The binder covers a largely helical surface of a helicase-associated domain-containing protein from Sinomonas atrocyanea. The surface is rich in arginines, whose side chains offer both a positive charge to pair with and a flat face to rest against.

The target sequence is: MNRDLHTRFGRDITGLPALRQQGEQEFAARANELSAFMRERDRAPEAAAAHDAAEARLGSWLDGQRAADRRGRLSPHRADALQGVLGRGWSSAR

The starting binder, an antibody Fv, is: VH: EVQLLESGGGLVQPGGSLRLSCAASGFTFSESPMGWVRQAPGKGLEWVSSISDSGSSTYYADSVKGRFTISRDNSKNTLYLQMNSLRAEDTAVYYCAKYSVYLPSSPLDYWGQGTLVTVSS VL: DIQMTQSPSSLSASVGDRVTITCRASQYVSDVLNWYQQKPGKAPKLLIYSASSLASGVPSRFSGSGSGTDFTLTISSLQPEDFATYYCQQDFGEPDTFGQGTKVEIK

Modelled complex:
């Protein structure tokens, strides 16, 4: 039996379902926005973008994800997703 | 409902040891990084230690490094803090706290009631 | 270490007052800045995460702002239940650090 299948089915009763769903939807939305930014600009968004508030917010969010990964706060699923978008060494301080 | 219940505090002499436990329920413990935060009487909050969801990474304040060991047993939903070589300045209420894995700033979104450790010479 | 400096350390205010508490980080912390409320004899409670987002169940009279190094917690109209000590906290850099706290007392 696949443990992942059992875990998905059996673990919903122990968590915070509404907060988990909201948090995962928000992460997916930011990751999609990041992927689109990378495709359009061929670079990561910067928190210091003075005339692009959307880029500044996305860059600040990404800085937070980098810190979370370095601090042991980021789930493996989220770390894998961001590595897929940004490549190796994505969480190094800049 | 998330619950964190600390135990194991008490009175101990300098140089002694204590082991704190934190029983967790109401969330998927194995997916959450955990931490210990202490508060000396009449003082502010001080981060002590944190541990990754799997237990593979551990982090310590300089003031406790080499004396304290954080660990977890994900099969028992329990967090531990082994405190050795205790000093008077370790006297505090010790809080078990859960990091959010869903919120971007990884706040400590749930805290236990605390357990008092008194180190008296 | 990233030092978090709160101002003021304490204040006296009346119900209905607007209260502002500041927190300054010694280094850039992005918006990885949280605020906690603590009442005597109780555990801290998450109030604000990501500098400006309210935690579940927190009244809208609380607001947070800032990014980078300078952050502010505001209570627009102080209520009796808001008399407490407030702490900022960064988790951007190791080690995690808290401000020294701001005690809000009844005038």
């Amino acid at each position: 039996m696949n443990r992942d299948l059992h875990t998905r089915f059996g673990r919903d009763i122990t968590g915070l379902p509404a907060l988990r769903q909201q948090g995962e939807q928000e992460f997916a939305a930011r990751a999609n926005e990041l992927s689109a930014f990378m495709r359009e600009r061929d670079r990561a968004p910067e928190a210091a973008a003075a005339h692009d508030a959307a880029e500044a917010r996305l860059g600040s969010w990404l800085d937070g994800q980098r810190a979370a990964d370095r601090r042991g706060r980021l789930s493996p699923h989220r770390a894998d997703a961001l590595q897929g978008v940004l490549g190796r060494g994505w969480s190094s301080a800049r | 409902e998330v619950q964190l219940l600390e135990s194991g505090g008490g009175l101990v002499q300098p140089g002694g040891s204590l082991r704190l436990s934190c029983a967790a329920s109401g969330f998927t413990f194995s997916e959450s990084p955990m931490g210990w935060v202490r508060q000396a009487p009449g003082k502010g909050l001080e981060w002590v230690s944190s541990i990754s969801d799997s237990g593979s990474s551990t982090y310590y304040a300089d003031s406790v490094k080499g004396r304290f060991t954080i660990s977890r047993d994900n099969s028992k939903n329990t967090l531990y803090l082994q405190m050795n070589s205790l000093r008077a300045e370790d006297t505090a209420v010790y809080y078990c706290a859960k990091y959010s894995v869903y919120l971007p700033s990884s706040p400590l979104d749930y805290w236990g009631q605390g357990t008092l450790v008194t180190v008296s010479s | 270490d990233i030092q978090m400096t709160q101002s003021p350390s304490s204040l006296s205010a009346s119900v209905g007052d607007r209260v502002t508490i500041t927190c300054r980080a010694s280094q850039y912390v992005s918006d990885v800045l949280n605020w906690y409320q603590q009442k005597p004899g109780k555990a801290p409670k998450l109030l604000i995460y990501s500098a400006s987002s309210l935690a579940s169940g927190v009244p809208s009279r609380f607001s947070g702002s800032g990014s980078g190094t300078d952050f502010t917690l505001t209570i627009s109209s102080l209520q009796p239940e808001d008399f407490a000590t407030y702490y900022c906290q960064q988790d951007f850099g190791e080690p995690d650090t808290f401000g020294q706290g701001t005690k809000v007392e009844i005038k």

All structures and binding effects described here come from computation rather than experiment. Binder residues carry H: for the heavy chain or L: for the light, and target residues have no prefix. Numbering runs sequentially along each chain.

At the start, L:Asp91 and L:Asp96 in CDR-L3 form salt bridges with Arg71 and Arg73, while H:Tyr99 and H:Tyr102 in CDR-H3 meet Arg73 and Arg20, respectively. CDR-L1 lies over Ser60 and Asp63. Each round mutates the best design so far, called the parent.

What happens when H:Tyr99→Gly is combined with L:Phe92→Trp? Predicted affinity decreases sharply, and the parent stays. H:Tyr99 rests against Arg73 and hydrogen-bonds to it, while L:Phe92 covers Asp63 and Ala67. The variant cannot be placed reliably on the target. Removing one ring or enlarging the other could be responsible.

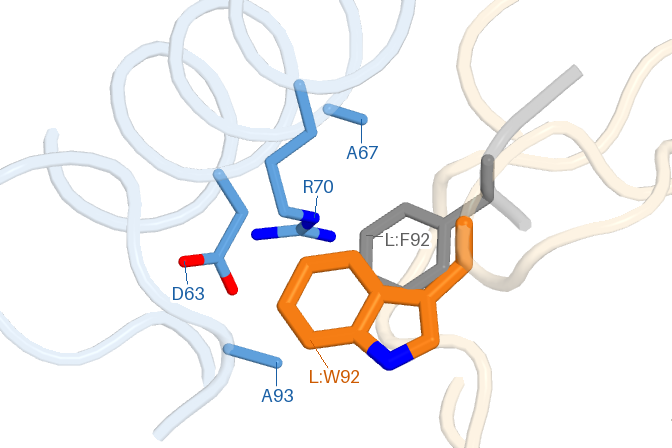
L:Phe92→Trp is shown near Asp63, Ala67 and Arg70, with the old side chain gray, the new one orange and target residues blue. Each close-up shows one of several predicted models, with close polar atoms joined by dashes; only those that persist from model to model count as bonds in the text.

How does the design respond to H:Tyr102→Gln with L:Ser30→Gln? Predicted binding is greatly reduced, so neither is kept. In the parent, H:Tyr102 lies along Arg20 and hydrogen-bonds to it, and L:Ser30 hydrogen-bonds to Ser60. Glutamine is polar too, but has neither tyrosine's flat face nor serine's compactness. With no trustworthy model of the new complex, the cause remains uncertain.

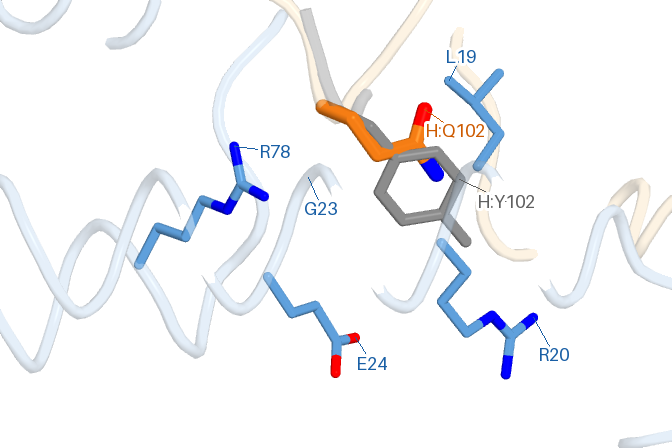
H:Tyr102→Gln is laid onto the parent's pose near Leu19, Arg20 and Arg78.

What does L:Tyr28→Asn do in CDR-L1? It is predicted to weaken binding and is dropped. The tyrosine leans on Asp63 and hydrogen-bonds to it, whereas asparagine makes no lasting contact with the target, probably because it is too short.

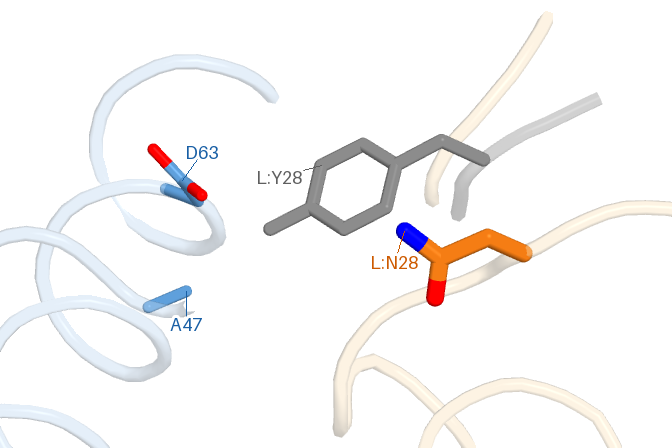
L:Tyr28→Asn appears beside Ala47 and Asp63.

What follows from H:Ser52→Gly together with H:Tyr102→Leu? Predicted affinity decreases, and the parent stands. Position H:52, in CDR-H2, only grazes Gly72 either way. The leucine still lies against Arg20 but loses the hydrogen bond, while the H:Pro104 backbone gains one to Gln65. The missing tyrosine is a plausible cause, though the glycine may contribute.

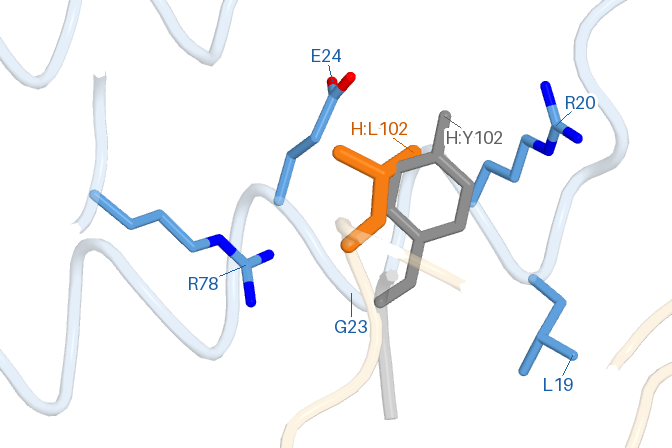
H:Tyr102→Leu is shown among Leu19, Arg20, Glu24 and Arg78.

How do L:Ala55→Leu and L:Gly93→Asp fare? Predicted binding is improved, and this variant becomes the parent. In CDR-L2, leucine reaches Leu19 where alanine had no stable contact. In CDR-L3, a glycine that brushed Arg71 gives way to an aspartate that forms a salt bridge with Arg70. H:Asp109 and H:Tyr110 also settle against Leu19, and L:Tyr49 gains a hydrogen bond to Glu26. Burying a hydrophobic side chain and pairing a charge could both help, and this round cannot separate them.

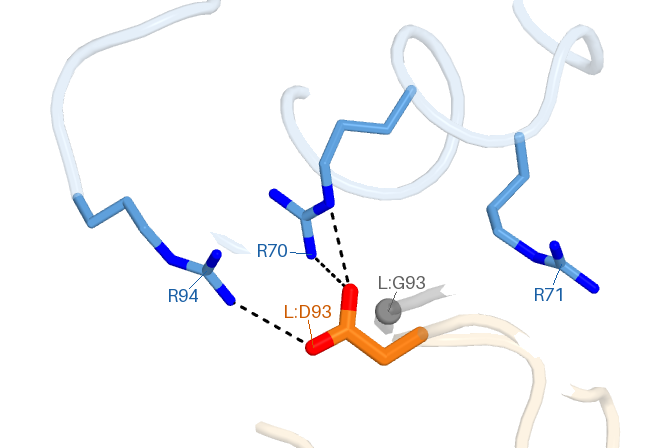
L:Gly93→Asp is drawn with Arg70, Arg71 and Arg94.

What is the effect of L:Tyr28→Arg? Predicted binding is essentially unchanged, so the tyrosine stays. A salt bridge to Asp63 replaces the ring contact and hydrogen bond, and among other adjustments L:Ser30 shifts its packing from Ser60 to Asp63. Taken with the asparagine result, this suggests that reaching Asp63 matters more than being aromatic.

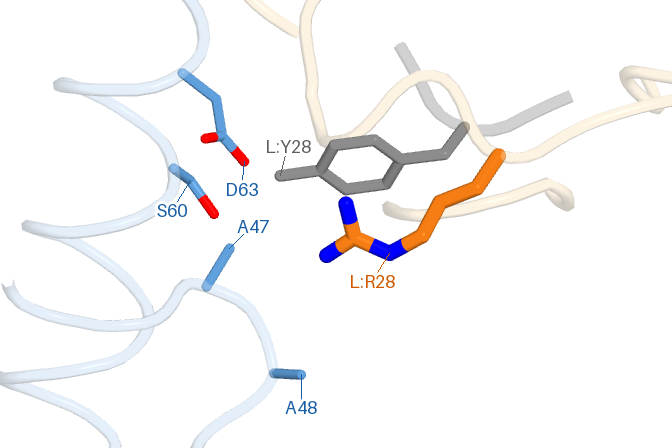
L:Tyr28→Arg appears near Ala47, Ser60 and Asp63.

What about H:Tyr59→Met in CDR-H2? Predicted affinity hardly moves, and the mutation is set aside. In the current parent, the tyrosine only skims the stretch from Arg70 to Arg73, and methionine is similarly distant, so there seems little to lose. H:Pro33 gives up its contact with Arg73 at no evident cost.

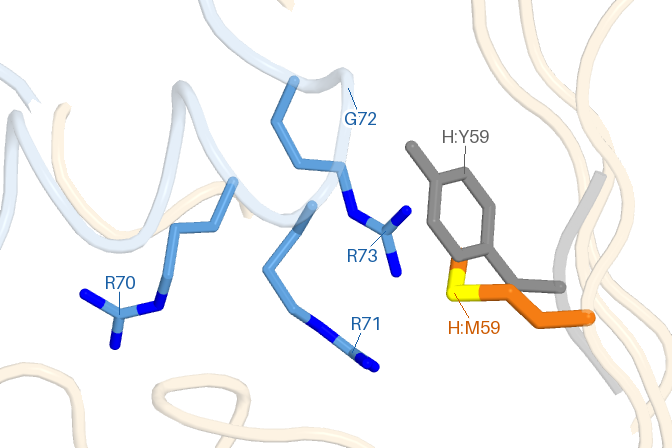
H:Tyr59→Met is shown beside Arg70, Arg71, Gly72 and Arg73.

Where does H:Tyr59→Arg with L:Asp96→Tyr lead? Predicted binding stays about level, and the parent is retained. Position H:59 remains marginal. L:Asp96, despite its starting salt bridges, has only a glancing contact with Arg71 and Arg73 in this parent, and tyrosine there rests against Arg71. That contact and new ones elsewhere, including H:Leu103 with Gln22, may offset a less suitable charge.

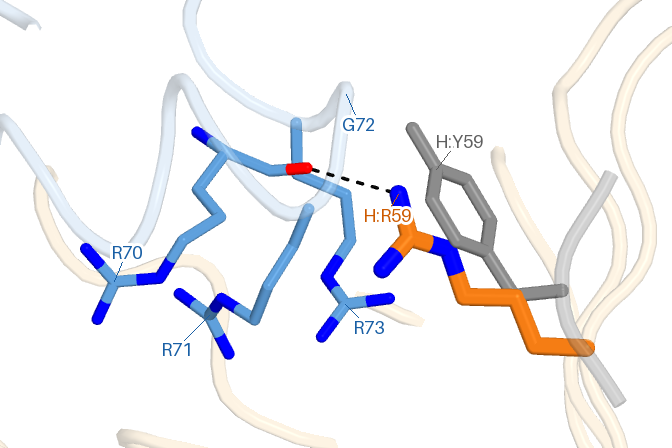
H:Tyr59→Arg is drawn with the target stretch from Arg70 to Arg73.

What does the framework mutation L:Tyr49→Arg bring? A large decrease in predicted affinity rules it out. The tyrosine lies against Gln22 and Glu26 and hydrogen-bonds to both. Arginine offers only a salt bridge to Glu26, and H:Tyr110 loses its hold on Leu19. A matching charge apparently cannot replace the ring's fit against this helix.

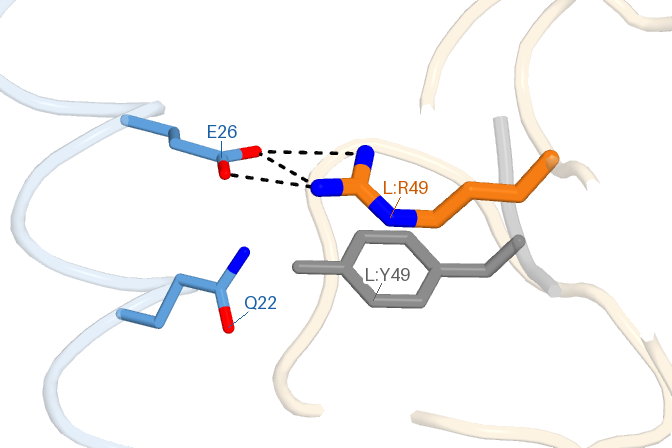
L:Tyr49→Arg appears with Gln22 and Glu26.

How does CDR-L2 take L:Leu55→Trp and L:Ser56→Lys? The pair is predicted to weaken binding and is discarded. Tryptophan still touches Leu19, but H:Asp109 and H:Tyr110 no longer do, and lysine loses the serine's faint contacts around Thr14 and Gln22. New CDR-H3 backbone hydrogen bonds to Gln65 and Arg78 do not compensate. The bulky ring may crowd its neighbours away from Leu19, although the lysine could share the blame.

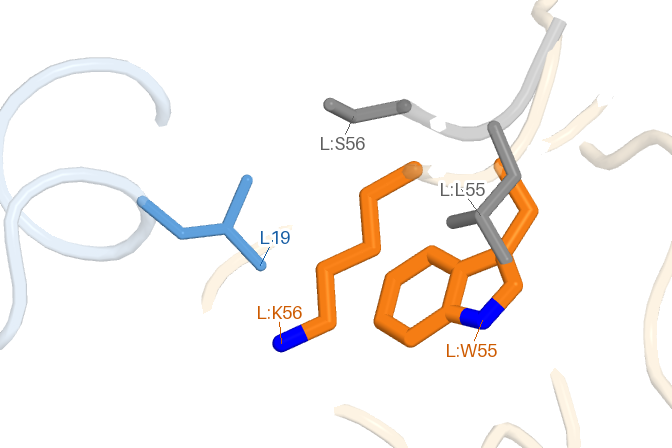
L:Leu55→Trp and L:Ser56→Lys are shown near Leu19, with the parent laid onto the new pose.

What if CDR-H3 receives H:Ser106→Glu and H:Asp109→Tyr? Predicted binding is severely reduced, and the parent stays. Each new side chain keeps its predecessor's partner, Arg73 and Leu19 respectively, but the glutamate forms no salt bridge. H:Leu103 gains contact with Leu19 as H:Tyr110 loses it, and the packing of H:Pro33 with Arg73 and L:Tyr49 with Gln22 disappears. The larger residues may disturb the surrounding fit.

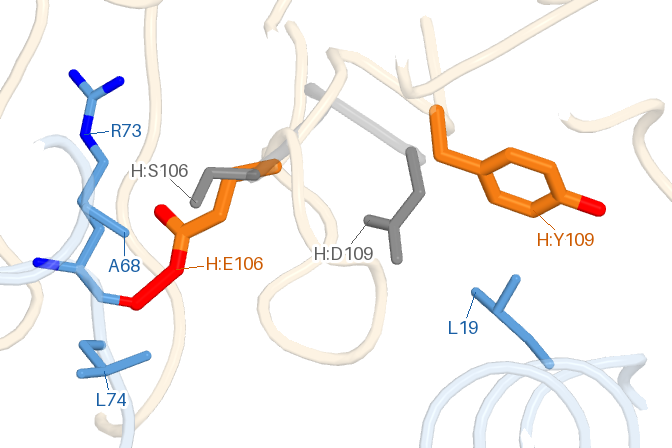
H:Ser106→Glu and H:Asp109→Tyr are drawn with Leu19, Ala68, Arg73 and Leu74.

What comes of H:Pro104→Asp in the same loop? Predicted affinity increases, making this the new parent. Proline only brushed Glu26, Trp61, Gly64 and Gln65. Aspartate hydrogen-bonds to Trp61 and Gln65 and forms a salt bridge with Arg78. The gain belongs to this single mutation, most likely because a carboxylate satisfies donors and a positive charge that proline's side chain could not.

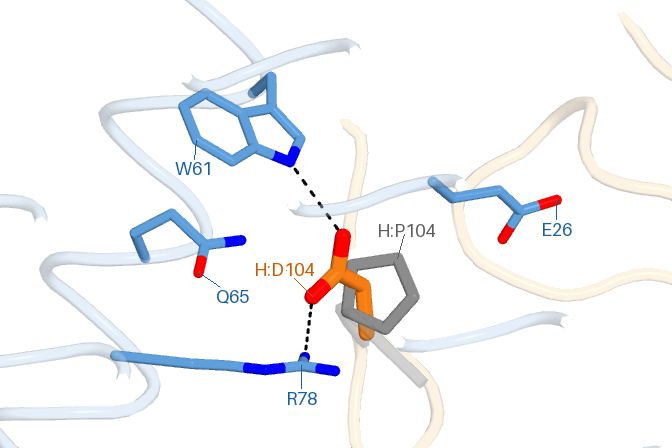
H:Pro104→Asp is shown among Glu26, Trp61, Gln65 and Arg78.

How does L:Leu54→Tyr compare? It leaves predicted binding about the same and is not adopted. This CDR-L2 position hydrogen-bonds to Gln22 through the backbone with either residue, which may explain the tolerance, although L:Tyr49 and L:Ser56 lose some contact with Gln22.

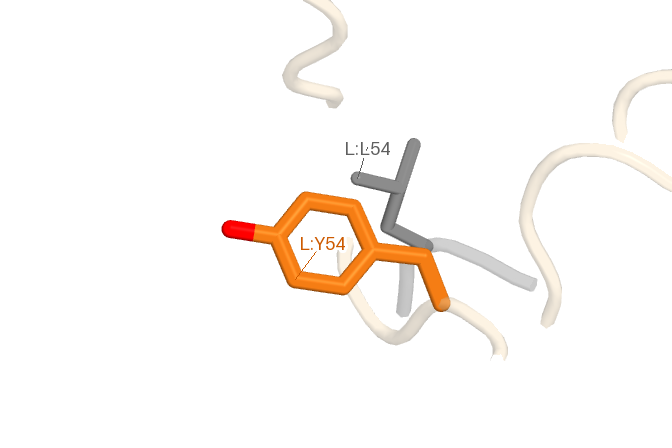
L:Leu54→Tyr is shown with no target residue close enough to draw.

What results from L:Val32→Leu plus L:Ser56→Leu? There is no clear change in predicted affinity, so the parent remains. Position L:32 sits against Gly64 as before, while L:Leu56 keeps the backbone hydrogen bond to Gln22 and adds packing with Ala18 and Gln22. Meanwhile H:Asp104 comes close to the like-charged Glu26, and its bond to Gln65 becomes a backbone one. Gains and losses may cancel.

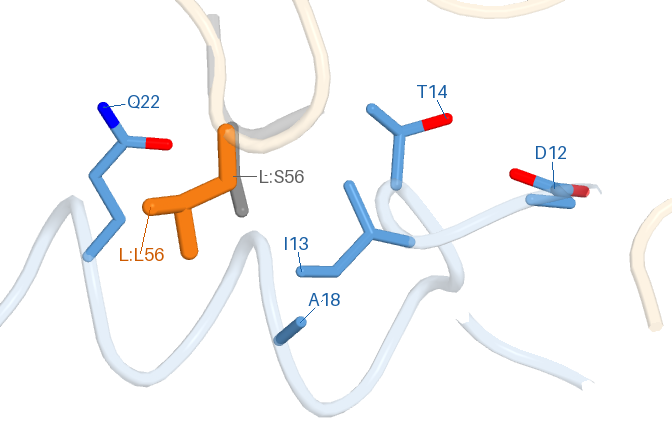
L:Ser56→Leu appears near Thr14, Ala18 and Gln22.

What do H:Tyr110→Glu and L:Tyr49→Ile do together? Predicted binding is reduced, and both tyrosines are retained. H:Tyr110 covers Leu16 and Leu19, a hydrophobic patch where glutamate finds no stable contact. Isoleucine at L:49 merely grazes Glu26, giving up the tyrosine's hydrogen bonds and packing with Gln22 and Glu26. Either loss could account for the decline.

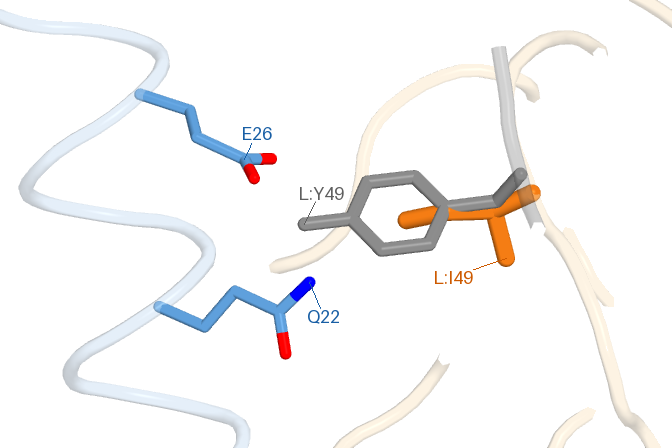
L:Tyr49→Ile is drawn beside Gln22 and Glu26.

How does the pairing of L:Tyr28→Gly and L:Tyr49→Trp turn out? It is predicted to weaken binding greatly and goes no further. Neither new residue holds on to the target, so their predecessors' contacts with Asp63, Arg94, Gln22 and Glu26 vanish. The binder shifts, gaining heavy-chain contacts at Arg71 and Arg73 while H:Asp109 and H:Tyr110 leave Leu19. Glycine lacks reach and tryptophan may not fit, but their effects are entangled.

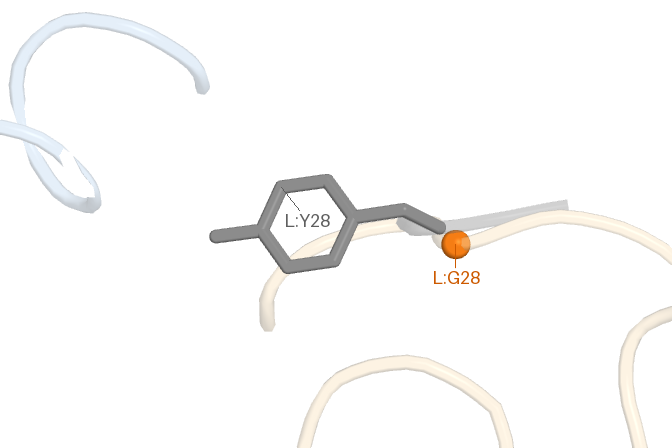
L:Tyr28→Gly is shown with the parent laid onto the new pose and no target residue near enough to draw.

What happens with L:Ser56→Asp? Predicted affinity holds roughly steady, and serine is kept. The backbone hydrogen bond to Gln22 survives, and the added charge finds no partner, which fits the lack of effect.

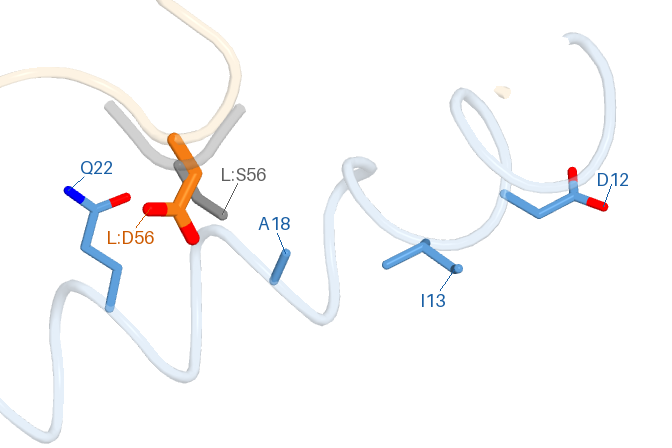
L:Ser56→Asp appears with Asp12, Ile13, Ala18 and Gln22.

What is the outcome of H:Ser56→Gly with L:Asp91→Asn? The pair is predicted to strengthen binding and is carried forward. Position H:56, in CDR-H2, has no persistent target contact before or after. Asparagine at L:91 keeps the backbone hydrogen bond to Arg71 but gives up the salt bridges to Arg71 and Arg73, and L:Asp93 loses its bridge to Arg70. These contacts do not explain the gain, and neither mutation can be credited alone.

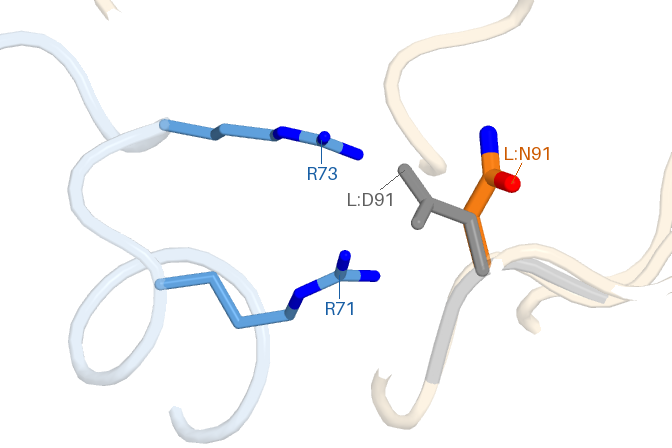
L:Asp91→Asn is shown next to Arg71 and Arg73.

That variant is the best overall, with predicted binding greatly improved over the start. It carries H:Ser56→Gly, H:Pro104→Asp, L:Ala55→Leu, L:Asp91→Asn and L:Gly93→Asp, and its interface is modelled with confidence.

Its sequence is: VH: EVQLLESGGGLVQPGGSLRLSCAASGFTFSESPMGWVRQAPGKGLEWVSSISDSGGSTYYADSVKGRFTISRDNSKNTLYLQMNSLRAEDTAVYYCAKYSVYLDSSPLDYWGQGTLVTVSS VL: DIQMTQSPSSLSASVGDRVTITCRASQYVSDVLNWYQQKPGKAPKLLIYSASSLLSGVPSRFSGSGSGTDFTLTISSLQPEDFATYYCQQNFDEPDTFGQGTKVEIK

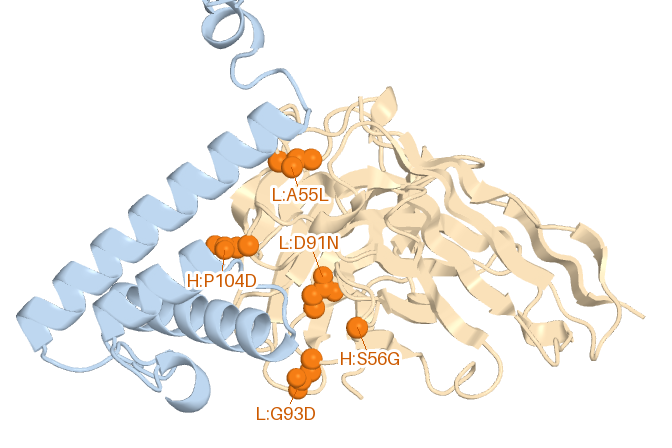
The whole final complex is shown with the target pale blue, the binder pale orange and the side chains that differ from the start as orange spheres.

What, then, does this target want from a binder? The predictions most clearly favor an aspartate at H:104, facing Trp61, Gln65 and Arg78, and a tyrosine at L:49, offering both ring and hydroxyl to Gln22 and Glu26. At L:28 they favor a side chain long enough to bond with Asp63, either tyrosine or arginine. Evidence from paired mutations also supports covering the Leu16 and Leu19 patch with L:Leu55 and H:Tyr110, and keeping H:Tyr99 against Arg73 and H:Tyr102 against Arg20.

Around Arg71 and Arg73, more negative charge is not always favored: the best design keeps salt bridges from L:Asp96 but has a neutral amide at L:91. The substitutions tried at H:59 and L:54 make little predicted difference. The predictions argue against shortening L:28 or replacing L:Tyr49, even to gain a salt bridge. More tentatively, they warn against removing the CDR-H3 tyrosines or adding bulky rings beside Leu19, where a larger residue can keep its own contact while its neighbours lose theirs.